Q: The target is heat shock protein 15 from Magnetospirillum, with this sequence: MPDGAMRIDQWLWFARLCKSRGLAQTLIGQGLVRLNRQAVAKAGTPLRPGDEVALPQGRQQLRLKVLALAGRRGPAAEAAGLYLLLDRLPRDDDV

The starting minibinder is: HRRRRELRRLRRIVREARRELKRLAKRMPLSPAERQLAKDMKEAMREFINEPEFSRREAEELFEWLAYMPGVPPEFRELFERAERKVRQ

Here is the predicted structure of the unmutated complex.
Amino acid sequence: MPDGAMRIDQWLWFARLCKSRGLAQTLIGQGLVRLNRQAVAKAGTPLRPGDEVALPQGRQQLRLKVLALAGRRGPAAEAAGLYLLLDRLPRDDDV
Amino acid sequence: HRRRRELRRLRRIVREARRELKRLAKRMPLSPAERQLAKDMKEAMREFINEPEFSRREAEELFEWLAYMPGVPPEFRELFERAERKVRQ
């Protein structure tokens, strides 16, 4: 039984915040995902309800609070219920 | 019937974009990081195509997300921007 946590890469995929699990792993490897204001170094970093997550999504930077964990990648409405969006800010275009 | 036709149209656009990326990545000299990114993007588009339903807005968001992934080559960005425009039409 997990201690009330799951891997952050899997959670991002189940929450539909990343468009594949591979892209979640890539963002994490690039240091672009933050957990409680700290850059995440490992895709398997434990994530728990109440944590804050920040990541780029398209031309936006998202900051959100984890509301629940998930056992599957469900429909979009179910996925949206896994977190509370705190901020959505434009991010700089690389060019 | 209108919604089903739109879903088929959107699915076709994503499928074509995936094929285009596959061809583009084959002929470009890509770094190992860019090669991995292309694999991940093809997987993302495959996952999207396999969804039972999705909206035009979700398809637009997919391509914006892909076009602006950190480290994306300009050629990939152009491909995804074109695909996004097709979705909006």

A: All structures and binding changes here are computed predictions, not measurements.

Q: What does p.Tyr68Leu do, in the binder's third helix?

A: It is predicted to strengthen binding, and becomes the incumbent. Leucine still lies against the target's Gly58 and Arg59, but gives up tyrosine's contact with Asp93 and its hydrogen bonds to Arg59 and Arg91. Elsewhere, binder Met41 meets target Leu23, Met69 reaches Thr26 and Trp65 hydrogen-bonds to Gln57, while Asp40 loses its bond to Thr26. The benefit may come from this resettling rather than from leucine itself.

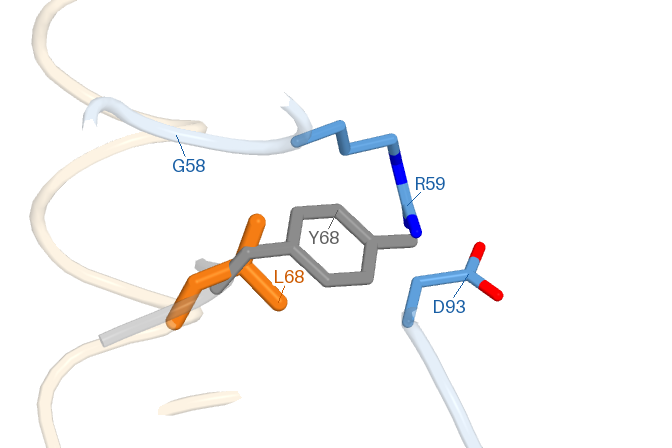
Close-up of p.Tyr68Leu with target Gly58, Arg59 and Asp93, showing the old side chain in gray, the new in orange and target residues in blue. Only one of the repeated predictions is pictured each time, with dashes for its possible hydrogen bonds; the description keeps to bonds found in a majority of the models.

Q: What about p.Glu47Met + p.Glu64Gln + p.Leu68Val, across the second and third helices?

A: Computed binding drops sharply, and the binder cannot be placed reliably. Its Glu47 only grazes target Trp13, but Glu64 has a salt bridge to Arg59 that neutral glutamine cannot keep. Valine is also shorter than leucine and less suited to a helix. No single mutation can be blamed.

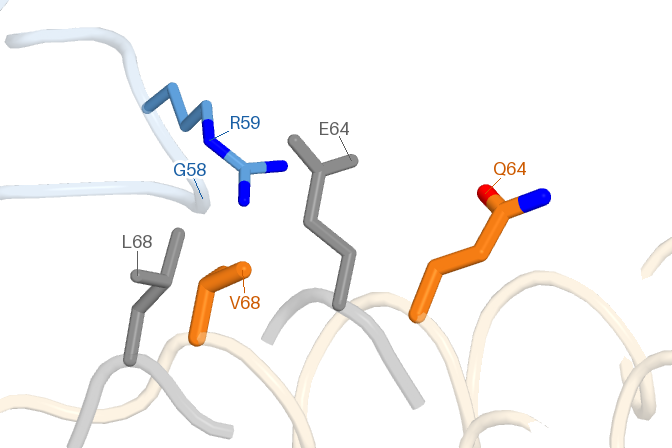
The p.Leu68Val and p.Glu64Gln sites beside target Gly58 and Arg59.

Q: And p.Leu37Phe + p.Asp40Glu + p.Leu68Met, on those same helices?

A: This is expected to be a much weaker binder. Phe37 leans on target Leu23 and Thr26, which leucine hardly reaches, while Glu40 and Met68 keep their predecessors' partners. However, binder Met41 parts from target Leu23, Glu51 from Arg73 and Pro70 from Gln30. The added bulk may unsettle the wider fit.

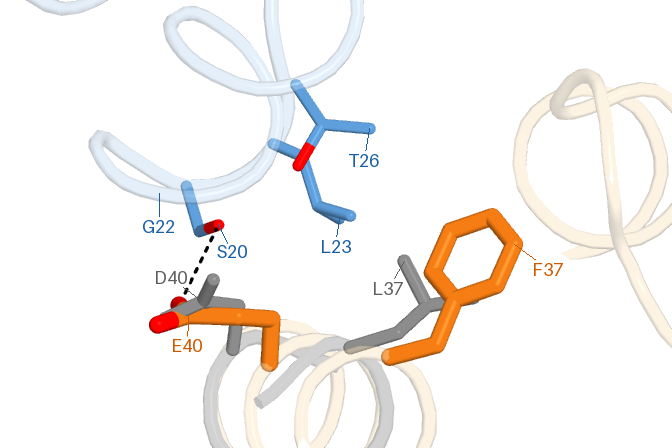
The p.Asp40Glu and p.Leu37Phe mutations with target Ser20, Gly22, Leu23 and Thr26.

Q: How does p.Glu51Asp fare, in the loop after the second helix?

A: It is predicted to weaken binding. Glutamate forms salt bridges with target Arg16 and Arg73, whereas aspartate holds only Arg16. New contacts from binder Glu43 to Ser20 and Glu47 to Trp13 do not compensate. The charge is unchanged, so reach seems to matter.

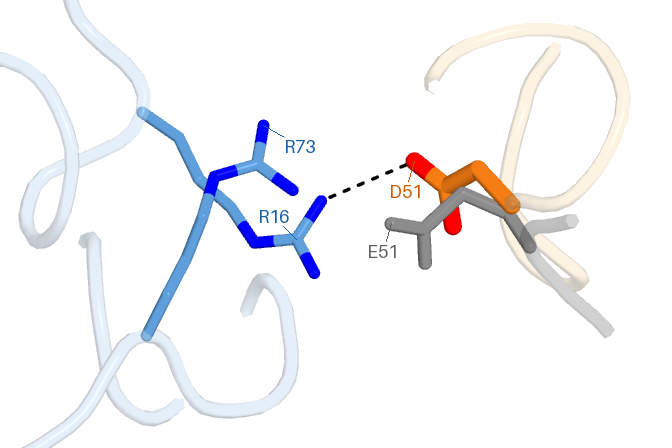
A view of p.Glu51Asp with target Arg16 and Arg73.

Q: What happens with p.Glu53Asp, in the same loop?

A: Computed binding goes down. Neither side chain is in lasting touch with the target, so the contacts do not explain the loss.

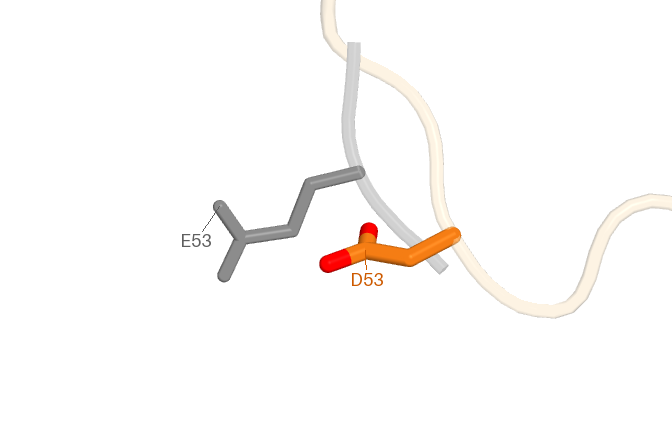
The p.Glu53Asp site, with no target residue near enough to draw.

Q: What of p.Met69Asn, in the loop after the third helix?

A: Binding is predicted to weaken greatly, with no dependable placement on the target. Methionine covers the target's Leu23, Thr26 and Leu27, a largely nonpolar patch on a helix. Short, polar asparagine probably cannot cover it, and would be costly to bury there.

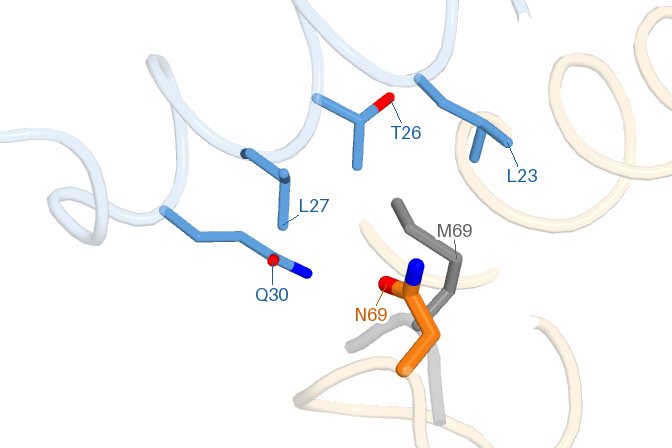
The p.Met69Asn mutation with target Leu23, Thr26, Leu27 and Gln30.

Q: What does p.Asp40Glu do by itself in the second helix?

A: Computed binding falls steeply. Glutamate stays against target Gly22 and Leu23, but the backbone hydrogen bond to Ser20 disappears, and binder Met41 and Met69 both lose Leu23. A longer side chain may push the helices apart. This mutation could therefore account for the earlier loss alongside p.Leu37Phe and p.Leu68Met.

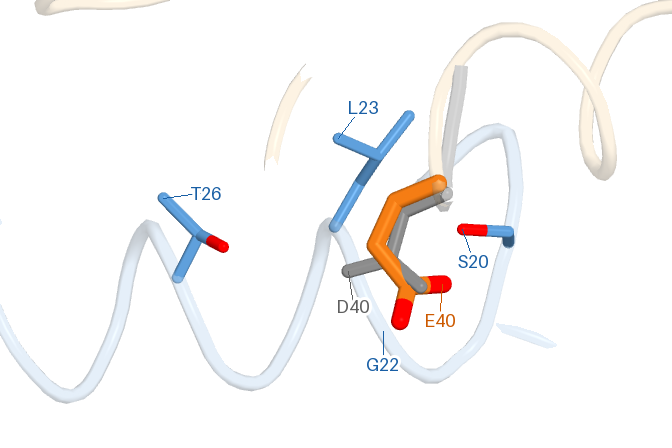
A view of p.Asp40Glu among target Ser20, Gly22, Leu23 and Thr26.

Q: How about p.Glu51Tyr + p.Leu62Glu + p.Leu68Asn, in the middle loop and third helix?

A: A far weaker binder is expected, and its position is uncertain. Tyrosine lacks the charge that pairs with target Arg16 and Arg73. The other mutations replace leucines resting against Lys19 and against Gly58 and Arg59 with polar side chains. Any of these could contribute.

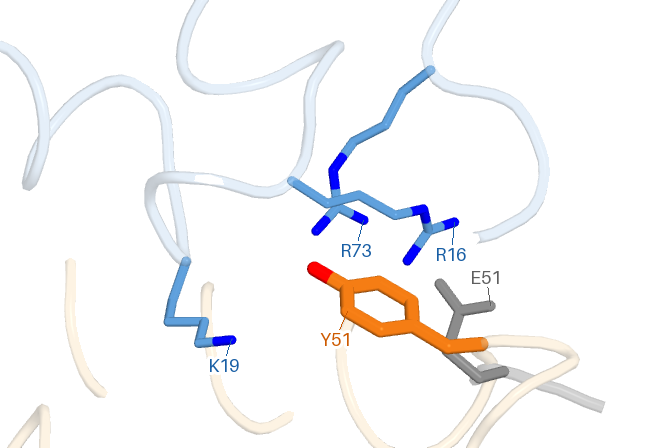
The p.Glu51Tyr site with target Arg16, Lys19 and Arg73, the variant overlaid on the earlier design's pose.

Q: And p.Asp40Ala, back in the second helix?

A: Computed binding declines, though less than with glutamate. Alanine keeps the backbone bond to target Ser20 and the contacts with Gly22 and Leu23. Binder Glu43 gains Ser20 and Gly22, and Glu47 gains Trp13, but Met41 loses Leu23, Trp65 its bond to Gln57, and Pro70 its contact with Gln30. With both a longer and a shorter residue doing worse, aspartate's combination of size and polarity seems to suit this spot.

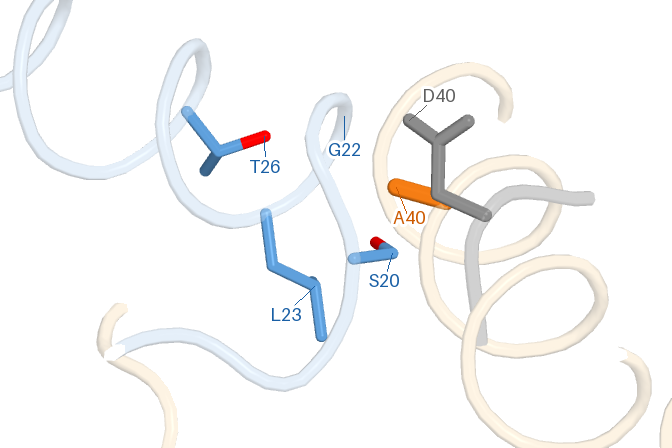
The p.Asp40Ala mutation beside target Ser20, Gly22, Leu23 and Thr26.

Q: What comes of p.Ala44Ile + p.Glu64Phe + p.Pro70Ser, in the second helix, the third and the loop after it?

A: They are predicted to weaken binding severely, leaving no trustworthy docking. Isoleucine adds bulk where alanine meets target Lys19, phenylalanine cannot form a salt bridge with Arg59, and serine removes the rigid ring touching Leu27, Gln30 and Leu32. Their effects cannot be separated.

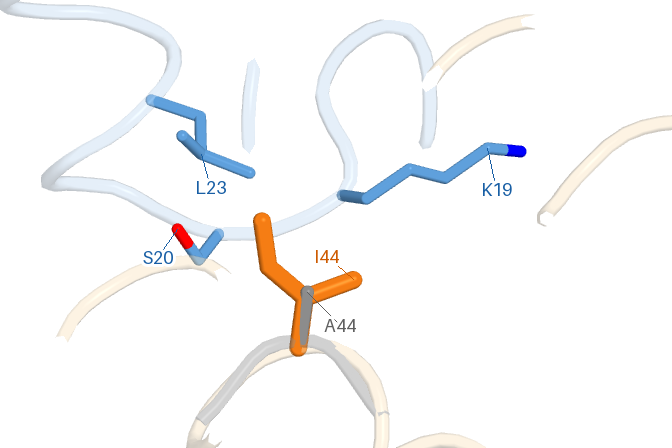
The p.Ala44Ile site with target Lys19, Ser20 and Leu23, the variant superposed on the earlier design's pose.

Q: What about p.Ala44Pro alone, within the second helix?

A: Computed binding goes down a long way. Proline keeps target Lys19 and adds Ser20, but binder Met41 loses Leu23, Glu51 loses Arg73 and Leu62 loses Lys19. Proline cannot donate a helical backbone hydrogen bond, so it may distort the helix as well as crowd the site.

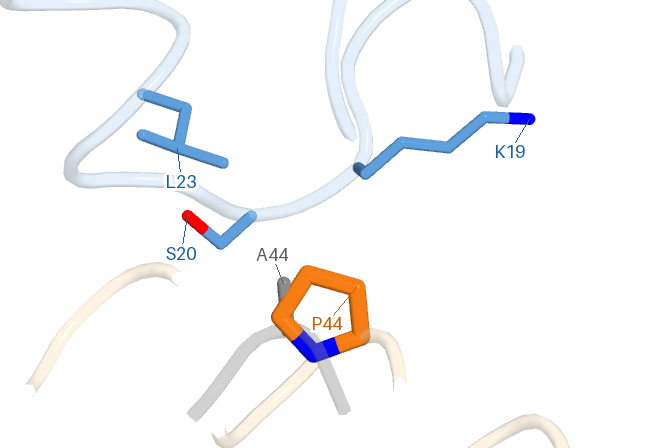
A view of p.Ala44Pro with target Lys19, Ser20 and Leu23.

Q: How does p.Met69Phe do, in the loop after the third helix?

A: It is expected to be a stronger binder, and joins Leu68 in the new incumbent. Phenylalanine covers the same target Leu23, Thr26 and Leu27. Binder Pro70 trades its close contact with Gln30 for a backbone hydrogen bond, and Trp65 no longer leans on Gln57, though it keeps its hydrogen bond there. A broad, stiff ring plausibly fills this nonpolar patch better than flexible methionine.

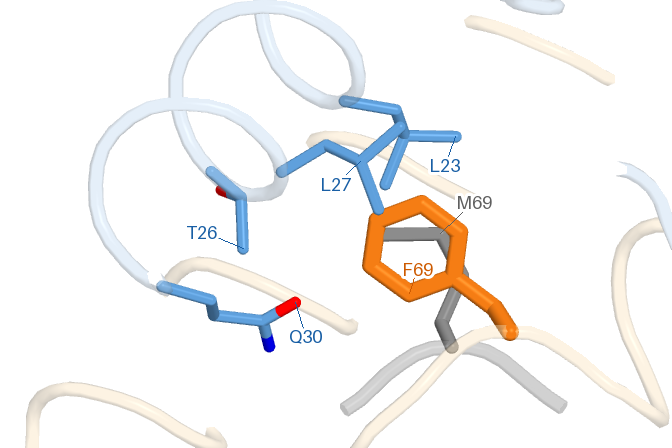
The p.Met69Phe mutation against target Leu23, Thr26, Leu27 and Gln30.

Q: And p.Ala44Tyr, in the second helix?

A: Predicted binding is far weaker, and no convincing complex emerges. Alanine's methyl group sits against target Lys19, where an aromatic ring probably has no room. Every larger residue tried here accompanies a large loss, which suggests a tight fit.

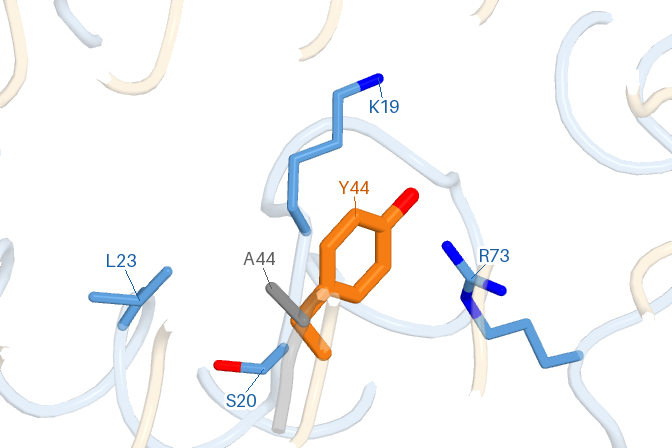
The p.Ala44Tyr site with target Lys19, Ser20, Leu23 and Arg73, the variant placed on the earlier design's pose.

Q: What does p.Glu47His + p.Glu58Arg + p.Trp65Lys do to the second and third helices?

A: Computed binding drops heavily, and the binder docks differently. Lys65 abandons tryptophan's target partners, Cys18, Lys19, Leu23 and Gln57, for Leu67, Ala80 and Tyr83. His47 moves from near Trp13 to Leu85 and Arg88, and Arg58 loses glutamate's faint contact with Ala76. Together the mutations make the binder more positive, which may repel the original site's lysine and arginines.

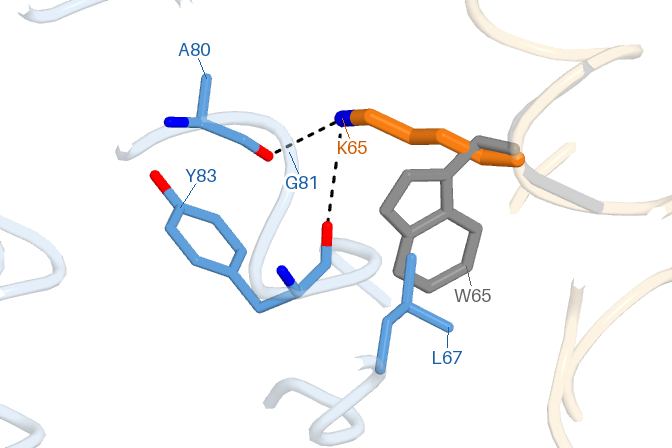
The p.Trp65Lys site with target Leu67, Ala80, Gly81 and Tyr83, the old binder overlaid on the new pose.

Q: What about p.Trp65Asp, in the third helix?

A: Computed binding is essentially unchanged, so the incumbent keeps tryptophan. Aspartate gives up target Cys18, Leu23 and Gln57, but stays against Lys19 and forms a salt bridge with it. Binder Asp40 regains its hydrogen bond to Thr26, while Met41 loses Leu23. The polar gains appear to offset the lost nonpolar surface.

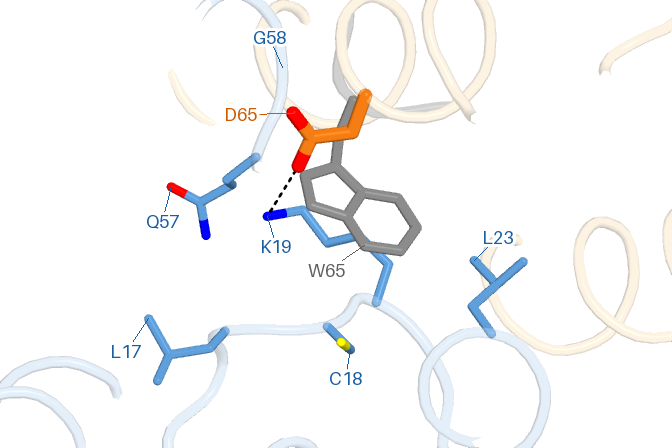
The p.Trp65Asp mutation with target Leu17, Cys18, Lys19, Leu23, Gln57 and Gly58.

Q: And p.Leu37Phe + p.Leu68Lys + p.Phe69Ser, in the second helix, the third and the following loop?

A: This is expected to bind far more weakly, with no reliable arrangement. Serine removes the ring covering target Leu23, Thr26 and Leu27, echoing asparagine at that position. Lysine puts positive charge near Arg59, and Phe37 enlarges a residue that only brushes Leu23. The individual costs are unknown.

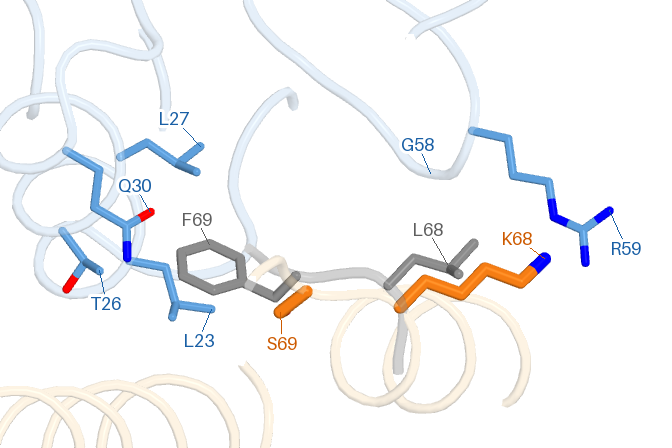
The p.Phe69Ser and p.Leu68Lys sites with target Leu23, Thr26, Leu27, Gln30, Gly58 and Arg59.

Q: What happens with p.Gln36Arg + p.Trp65Asp + p.Leu68Tyr, across the second and third helices?

A: Computed binding goes up, and all three mutations enter the incumbent. Asp65 replaces tryptophan's broad contacts with a salt bridge to target Lys19 and a hydrogen bond to Gly58's backbone. Tyr68 keeps Gly58 and Arg59, and recovers Asp93 and the hydrogen bonds to Arg59 and Arg91. Position 36 stays clear of the target. Again binder Asp40 gains Thr26 and Met41 loses Leu23.

Since p.Trp65Asp alone makes little difference, the gain seems to need one or both of its companions. Leucine wins at position 68 in the first round, so tyrosine's value may depend on its neighbors.

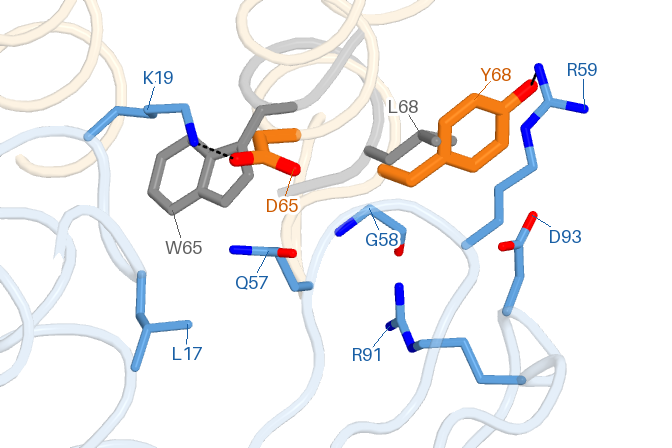
The p.Trp65Asp and p.Leu68Tyr mutations with target Leu17, Lys19, Gln57, Gly58, Arg59, Arg91 and Asp93.

Q: Which design is best overall?

A: This incumbent, which differs from the start by p.Gln36Arg + p.Trp65Asp + p.Met69Phe, with position 68 back to tyrosine. It is expected to be a much stronger binder than the start, and its interface is modelled with confidence.

Its sequence is: HRRRRELRRLRRIVREARRELKRLAKRMPLSPAERRLAKDMKEAMREFINEPEFSRREAEELFEDLAYFPGVPPEFRELFERAERKVRQ

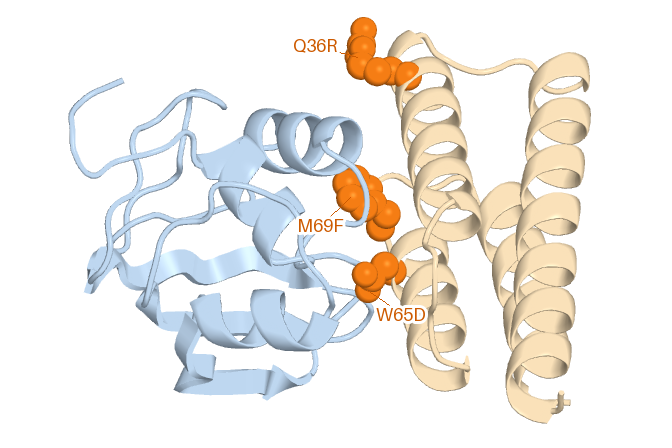
The whole final complex, with the target pale blue, the binder pale orange and side chains that differ from the start as orange spheres.

Q: What does this target want from a binder?

A: The predictions favor a large nonpolar residue at binder position 69, best phenylalanine among those tried, over target Leu23, Thr26 and Leu27, with Pro70 alongside. They favor compact residues on the second helix: Asp40 against target Gly22 and Leu23, and Ala44 against Lys19.

They also favor acids facing the target's positive charges. Binder Glu51 has the length to reach both Arg16 and Arg73, and Glu64 sits by Arg59, though it is never changed alone. Position 65 accepts tryptophan or aspartate beside Lys19, which Leu62 also touches. Position 68 takes leucine or tyrosine against Gly58 and Arg59, apparently depending on context.

The predictions argue against small polar residues at binder position 69, lengthening or trimming Asp40, bulk or proline at 44, and shortening Glu51 or Glu53. Added positive charge facing the target also looks unfavorable, although that evidence comes only from combined mutations.